A phenylalanine sits in a loop of this target, a thioredoxin family protein from Eubacteriales, between a leucine-valine pair and a threonine. The binder is a 67-residue helical miniprotein.

Target sequence: MQTERKQTDLPDDNGVIRMISERQADDLITAHPLLICFFTAPGCSVCHAVKPRLIELAKRHGSPLLLVSVAEHVAFSAQRLVFTVPTVLILNNGREISRESRFISFDQLERTMTSVTANSFE

Starting binder: SDLLRRILEIALRFFEEYAREVSDEEFLRKSRRGRDAAIERGRGAPPEEQRAYARFAREIDRLAAER

Predicted structure:
Amino acid sequence: MQTERKQTDLPDDNGVIRMISERQADDLITAHPLLICFFTAPGCSVCHAVKPRLIELAKRHGSPLLLVSVAEHVAFSAQRLVFTVPTVLILNNGREISRESRFISFDQLERTMTSVTANSFE
Amino acid sequence: SDLLRRILEIALRFFEEYAREVSDEEFLRKSRRGRDAAIERGRGAPPEEQRAYARFAREIDRLAAER
């Protein structure tokens, strides 16, 4: 029982955690001061182009990367006002501090991540 | 698309329940964020999606007027 859930909850080879339930996502939000949430959908070619760069960003800043399939988690997505894919949210202590949709600015995401991780040296 | 319509329907249902649980001030603050986001996204969307966003914004306005 527990081994199957651990396999589905474990990060993949690139450190990506797939959302499987709202409870799992809430636990991640609580456990990690910094969390990147990446909202995708099947057939989203732009999402495929964004994902590798987002993985690199997450690794550089030591942040988990939560992958949310909007079609599987419509309520979670709707409550966060995610209407399109790709959408990237950066959460700091559960609070949304950055949002990029459609045309993802990695420069802006990098600036946000750098600002947050610099403050964590305190 | 069908996914967008589902998202907007669930978001509207969320606001209908939220209206019953929170103060008028909190409801108006969060619903305005949702309404404004839908209007912004609708400006660049195909006609069918523009109608879905517009419908969502009108329903949010209706809920706000009921407060």

All structures and outcomes here are computed, not measured. Each design makes swaps in the binder and is compared with the parent sequence, the best so far. The starting binder has no reliable modelled position on the target.

What happens to predicted affinity with valine in place of Leu3, in the first helix?

Prediction: It falls. This design also finds no dependable placement, so contacts cannot explain the drop.

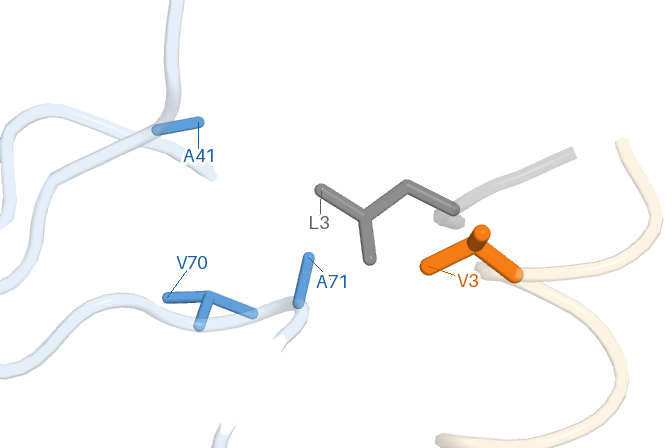
Valine at position 3 near Ala41, Val70 and Ala71, with the old side chain gray, the new one orange and target residues blue. The close-ups each come from a single predicted structure, whose polar contacts are dashed; a bond that most other predictions lack is treated as absent in the text.

True or false: isoleucine in place of Arg41, in the second helix, would outperform the still unplaced parent sequence.

Prediction: True, by a wide margin. The binder now docks, with Ile41 against target Phe83, Thr84 and Arg102. A hydrophobic side chain probably suits the phenylalanine, and the swap removes a positive charge near Arg102. This becomes the parent sequence.

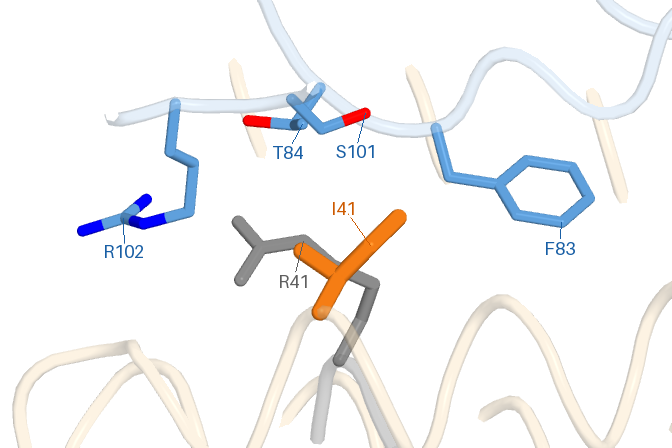
Isoleucine at position 41 with target Phe83, Thr84, Ser101 and Arg102.

Lys30, in the second helix, hydrogen-bonds to the target's Gln79 backbone and touches Leu81; Phe56, in the third, rests on target Phe83. Does a design with asparagine in place of Lys30 and tryptophan in place of Phe56 outperform its parent?

Prediction: No, it underperforms badly, with no reliable docking. Asparagine may be too short or tryptophan too bulky; the two cannot be separated.

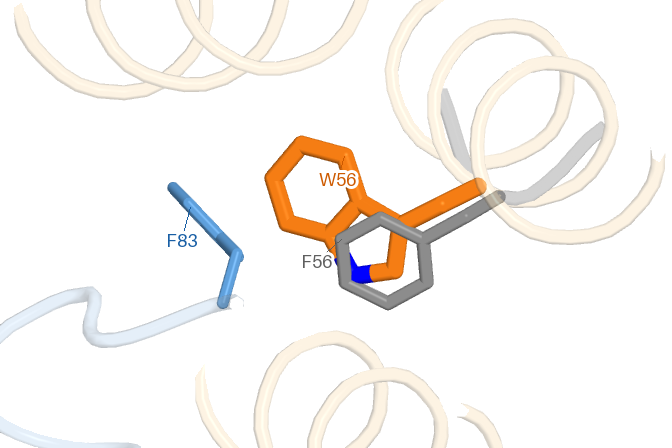
Tryptophan at position 56 with target Phe83.

Suppose aspartate goes in place of Phe14, a first-helix residue lying against target Ala78 and Gln79. Would that be an upgrade?

Prediction: No, a major downgrade, and the placement becomes uncertain. A short, charged side chain probably cannot cover this helical surface as the ring does.

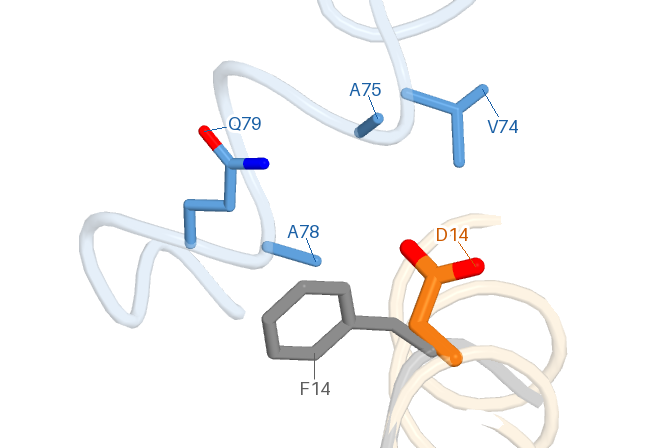
Aspartate at position 14, overlaid on the parent's pose, with target Val74, Ala75, Ala78 and Gln79.

Is leucine in place of Phe14, with glutamate in place of Phe56, likely to be harmful? These rings meet the target at Ala78 and Gln79, and at Phe83, respectively.

Prediction: Yes, very harmful. No convincing complex forms. A charge beside Phe83 is a plausible cause, though leucine may contribute.

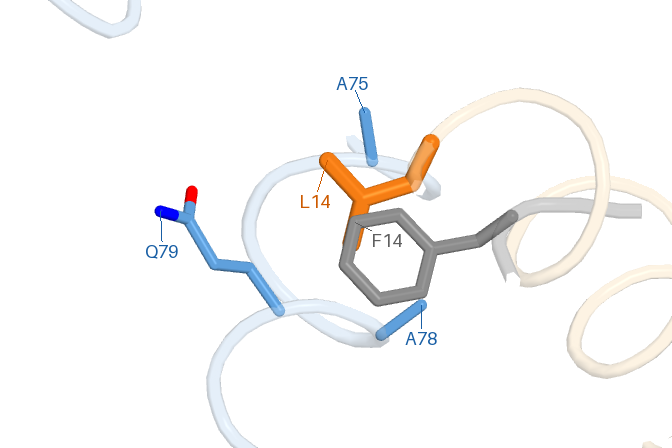
Leucine at position 14 with target Ala75, Ala78 and Gln79.

Does alanine in place of Pro46, a loop residue grazing target Arg102, sacrifice predicted binding strength?

Prediction: No, strength is preserved. Ala46 makes no lasting contact, while the binder's Gly44 backbone gains a hydrogen bond to Arg102. Proline seems dispensable, but without a gain the parent stays.

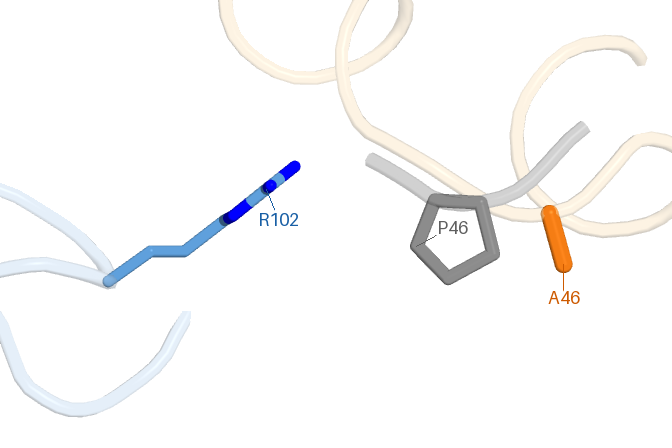
Alanine at position 46 with target Arg102.

Leu3 now touches target Ala41. What happens to predicted affinity with methionine in its place?

Prediction: It holds steady. Methionine also reaches target Val85, apparently too small an addition to matter, and is not kept.

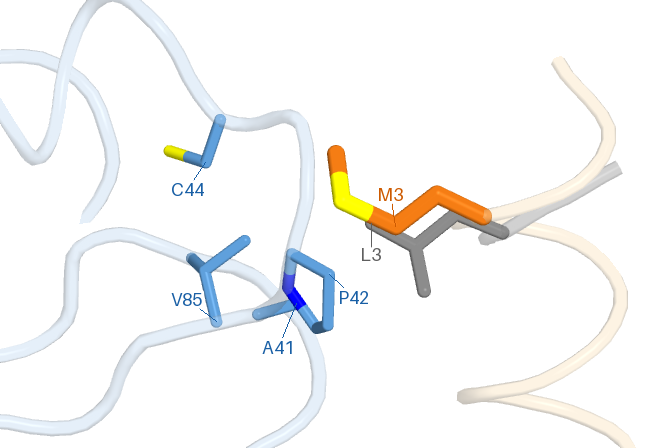
Methionine at position 3 with target Ala41, Pro42, Cys44 and Val85.

True or false: proline in place of Phe56, which leans on target Phe83, would outperform the parent sequence.

Prediction: False, it would do far worse, with no settled position. Proline removes the aromatic contact and probably distorts the third helix too.

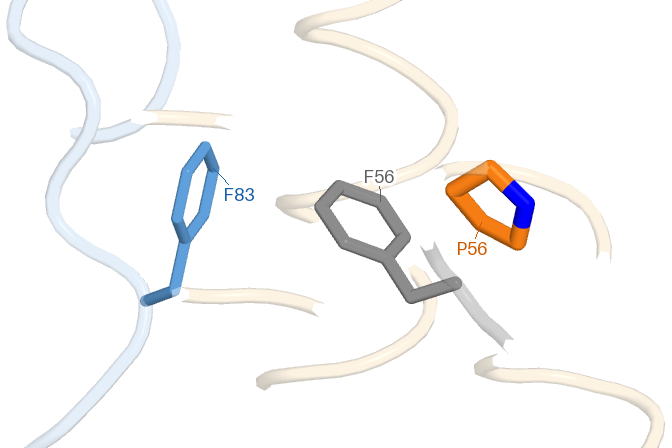
Proline at position 56 with target Phe83.

Tyr53, in the third helix, hydrogen-bonds to target Thr84 and the Phe83 backbone. Does a design with glutamate in its place outperform the parent?

Prediction: No, it falls far short and docking is unreliable. Glutamate is shorter and, when charged, cannot donate a hydrogen bond as the tyrosine hydroxyl can, which may explain the loss.

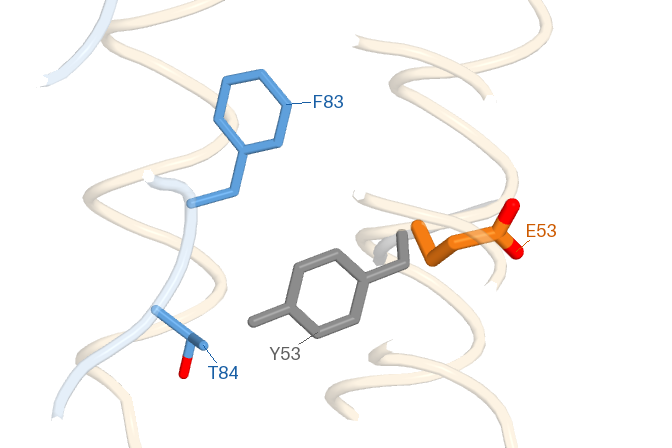
Glutamate at position 53, overlaid on the parent's pose, with target Phe83 and Thr84.

Suppose tyrosine goes in place of Phe14, against target Ala78 and Gln79. Would that be an upgrade?

Prediction: No, more of a wash. Tyrosine keeps both contacts, suggesting that the ring does the work and the hydroxyl adds little. Phe14 stays.

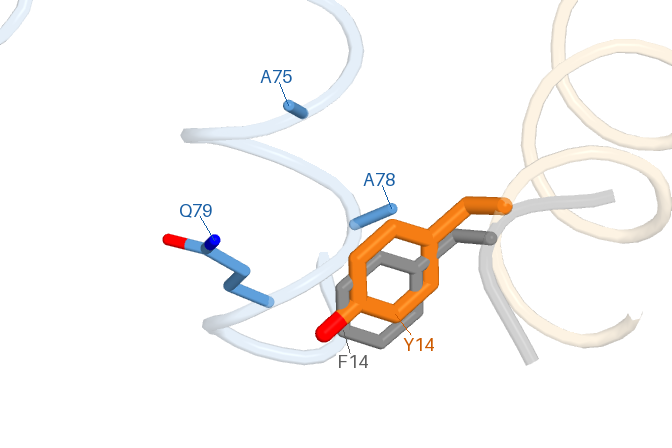
Tyrosine at position 14 with target Ala75, Ala78 and Gln79.

Is that same tyrosine likely to be harmful alongside glutamine in place of Glu49, a third-helix residue salt-bridged to target Arg102?

Prediction: No, likely neutral. Tyr14 retains only Gln79, and Gln49 has no lasting contact, so the salt bridge appears expendable. Neither swap is kept.

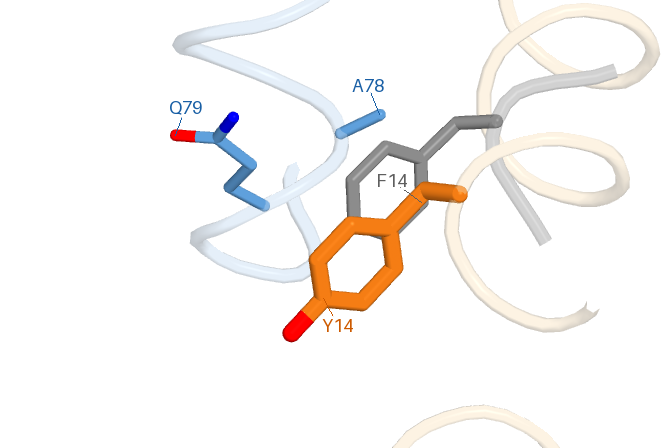
Tyrosine at position 14 with target Ala78 and Gln79.

Ala38, in the second helix, brushes target Phe83, and Pro46 brushes target Arg102. Does methionine in place of Ala38, with tryptophan in place of Pro46, sacrifice predicted binding strength?

Prediction: Yes, a great deal. Met38 presses on Phe83, Trp46 has no stable partner, and binder Gly44 again bonds to Arg102. These contacts do not explain the loss, though either larger residue might cause crowding.

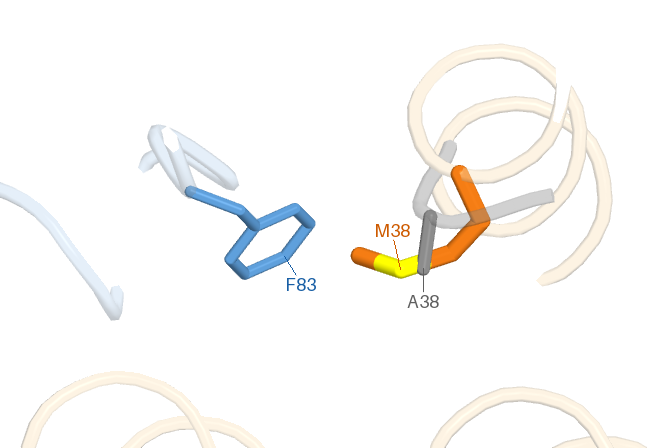
Methionine at position 38 with target Phe83.

What happens to predicted affinity with tyrosine in place of Leu3, which touches target Ala41, and glutamine in place of Leu4, which skims target Phe83?

Prediction: It rises. Tyr3 spreads over target Ala41, Gly43, Cys44 and Val85, Gln4 touches and hydrogen-bonds to Thr84, and binder Ile10 picks up Ala71. The broad ring, the polar contact or both may be responsible. Both swaps join the parent sequence.

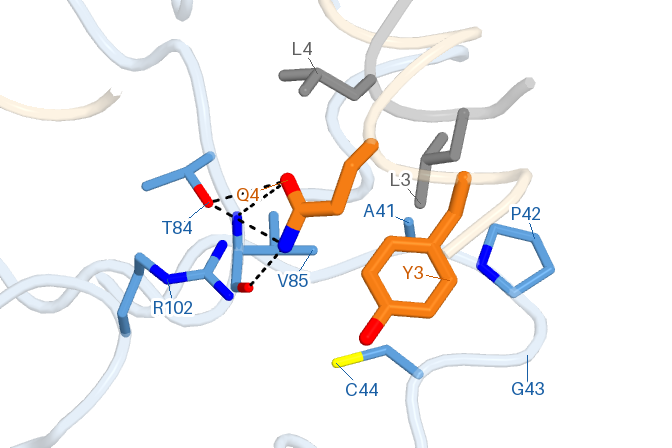
Tyrosine at position 3 and glutamine at position 4 with target residues including Ala41, Gly43, Cys44, Thr84 and Val85.

Phe14 now covers target Ala75, Ala78 and Gln79, while Gly34, in the second helix, just reaches target Leu81 and Phe83. True or false: aspartate in place of Phe14, with valine in place of Gly34, would outperform the parent.

Prediction: False, it would fare much worse, losing its defined placement. Aspartate alone is very costly in the earlier parent, so valine's share is unknown.

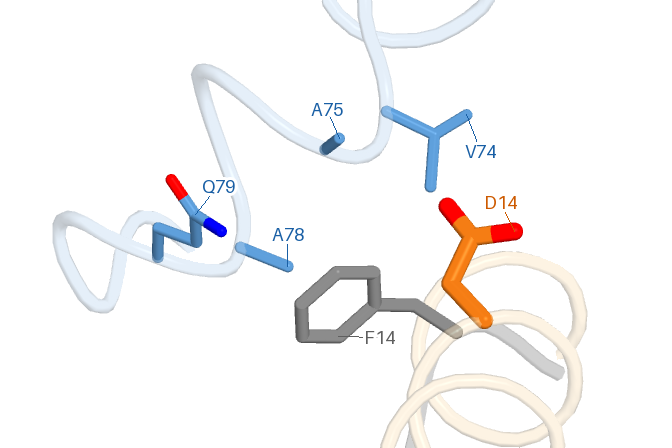
Aspartate at position 14, overlaid on the parent's pose, with target Val74, Ala75, Ala78 and Gln79.

Tyr3 lies on the target patch around Ala41 and Val85, and Tyr53 bonds to the target's Phe83 backbone. Does a design with arginine in place of Tyr3 and asparagine in place of Tyr53 outperform the parent?

Prediction: No, it trails far behind, without a trustworthy pose. Arginine may suit that mostly nonpolar patch poorly, or asparagine may not reach the backbone.

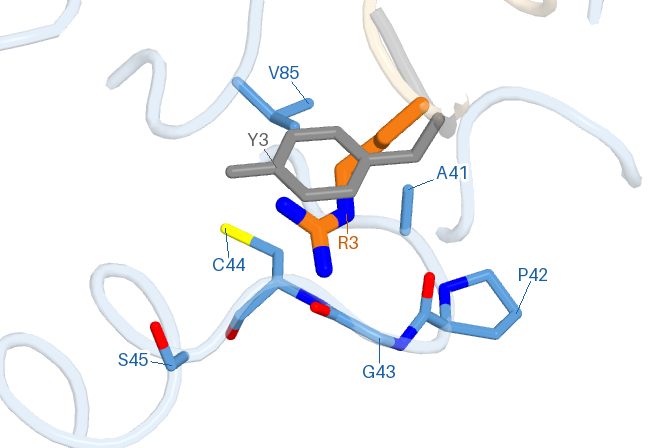
Arginine at position 3, overlaid on the parent's pose, with target residues including Ala41, Cys44 and Val85.

Suppose alanine goes in place of Leu8, a first-helix residue grazing target Phe83, and histidine in place of Arg33, a second-helix residue lying on target Leu81. Would that be an upgrade?

Prediction: No, a steep downgrade, with docking in doubt. Both swaps shorten side chains facing the same loop, and either could leave a gap.

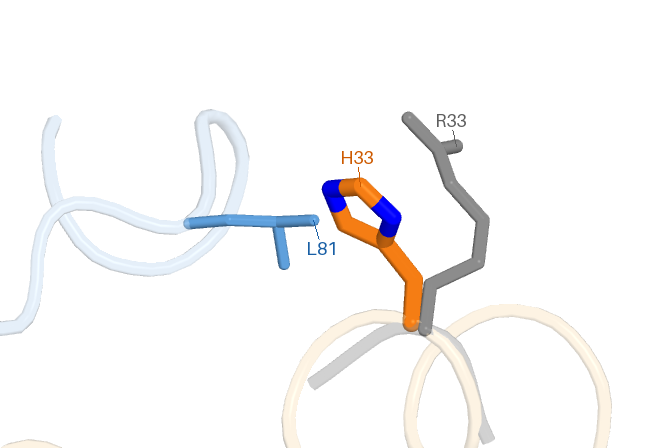
Histidine at position 33, overlaid on the parent's pose, with target Leu81.

Is arginine in place of Glu16, a first-helix residue with no regular target contact, likely to be harmful?

Prediction: No, likely neutral. Arginine also stays clear of the target, which probably makes the charge reversal unimportant. The parent is unchanged.

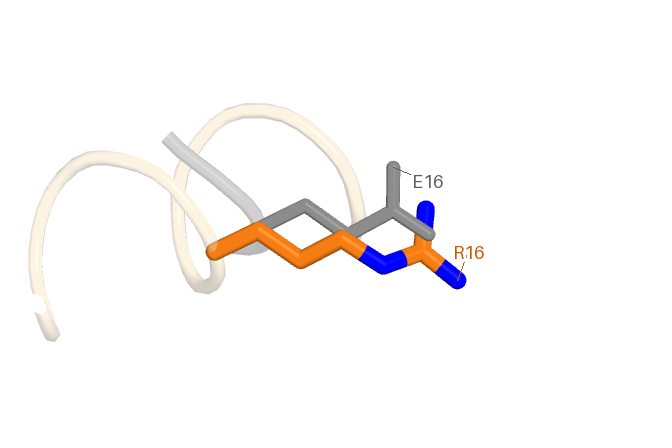
Arginine at position 16, with no target residue close enough to draw.

Does alanine in place of Ile10, in the first helix against target Ala71 and Val74, sacrifice predicted binding strength?

Prediction: No, strength improves. Ala10 only grazes target Val74 and Ala78, but binder Arg6 now hydrogen-bonds to the Ala71 backbone. Tyr3 trades Gly43 and Cys44 for Val70 and a bond to the Val85 backbone, while Gln4 stops packing against Thr84. Less bulk probably lets the helix settle differently. This becomes the parent sequence.

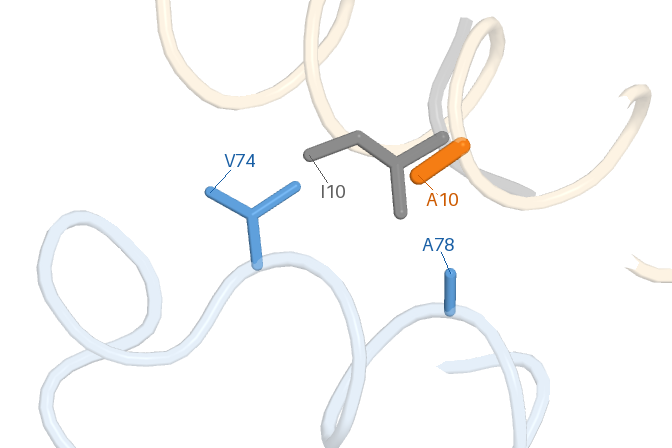
Alanine at position 10 with target Val74 and Ala78, the old binder overlaid on the new pose.

What happens to predicted affinity with leucine in place of Ser31, a second-helix residue without a lasting target contact?

Prediction: It falls. Leucine makes no lasting contact either. Binder Lys30 gains target Leu81, but Tyr3 loses its hold on Val85 and Ala11 leaves Phe83, suggesting that the added bulk shifts the helices. Ser31 stays.

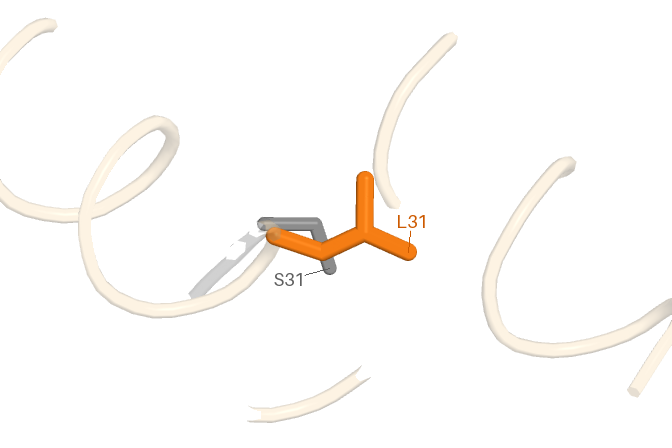
Leucine at position 31, with no target residue close enough to draw.

The best design overall carries Tyr3, Gln4, Ala10 and Ile41. It is predicted to bind far better than the start, with a confidently modelled interface.

Final binder: SDYQRRILEAALRFFEEYAREVSDEEFLRKSRRGRDAAIEIGRGAPPEEQRAYARFAREIDRLAAER

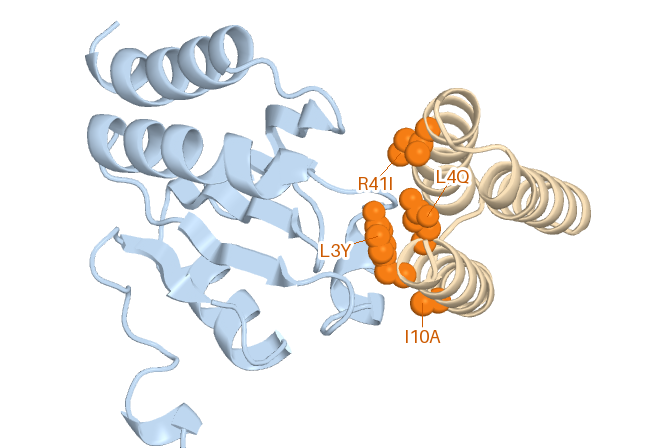
The final complex, with the target pale blue, the binder pale orange and side chains that differ from the start as orange spheres.

For this target, the predictions favor a hydrophobic pocket around Phe83, formed by binder Ile7, Leu8, Ala11, Ala37, Ala38, Ile41 and Phe56, with isoleucine rather than arginine at 41. Binder Phe15 and Arg33 cover target Leu81, and Arg33 also pairs with Glu96, though it lies near the like-charged Arg99.

Around that core, they favor an aromatic ring at binder position 14 and a small side chain at 10, with Tyr3 and Gln4 supported as a pair. Hydrogen bonds from binder Tyr3, Arg6, Lys30 and Tyr53 reach the target backbone at Val85, Ala71, Gln79 and Phe83, respectively. Binder Glu16 and Glu49 appear to tolerate change.

The predictions argue against acidic residues in place of Phe14 or Tyr53, proline at 56 and leucine at 31. Enlarging positions 38 and 46 together, or shortening 8 and 33 together, is also expected to weaken binding sharply.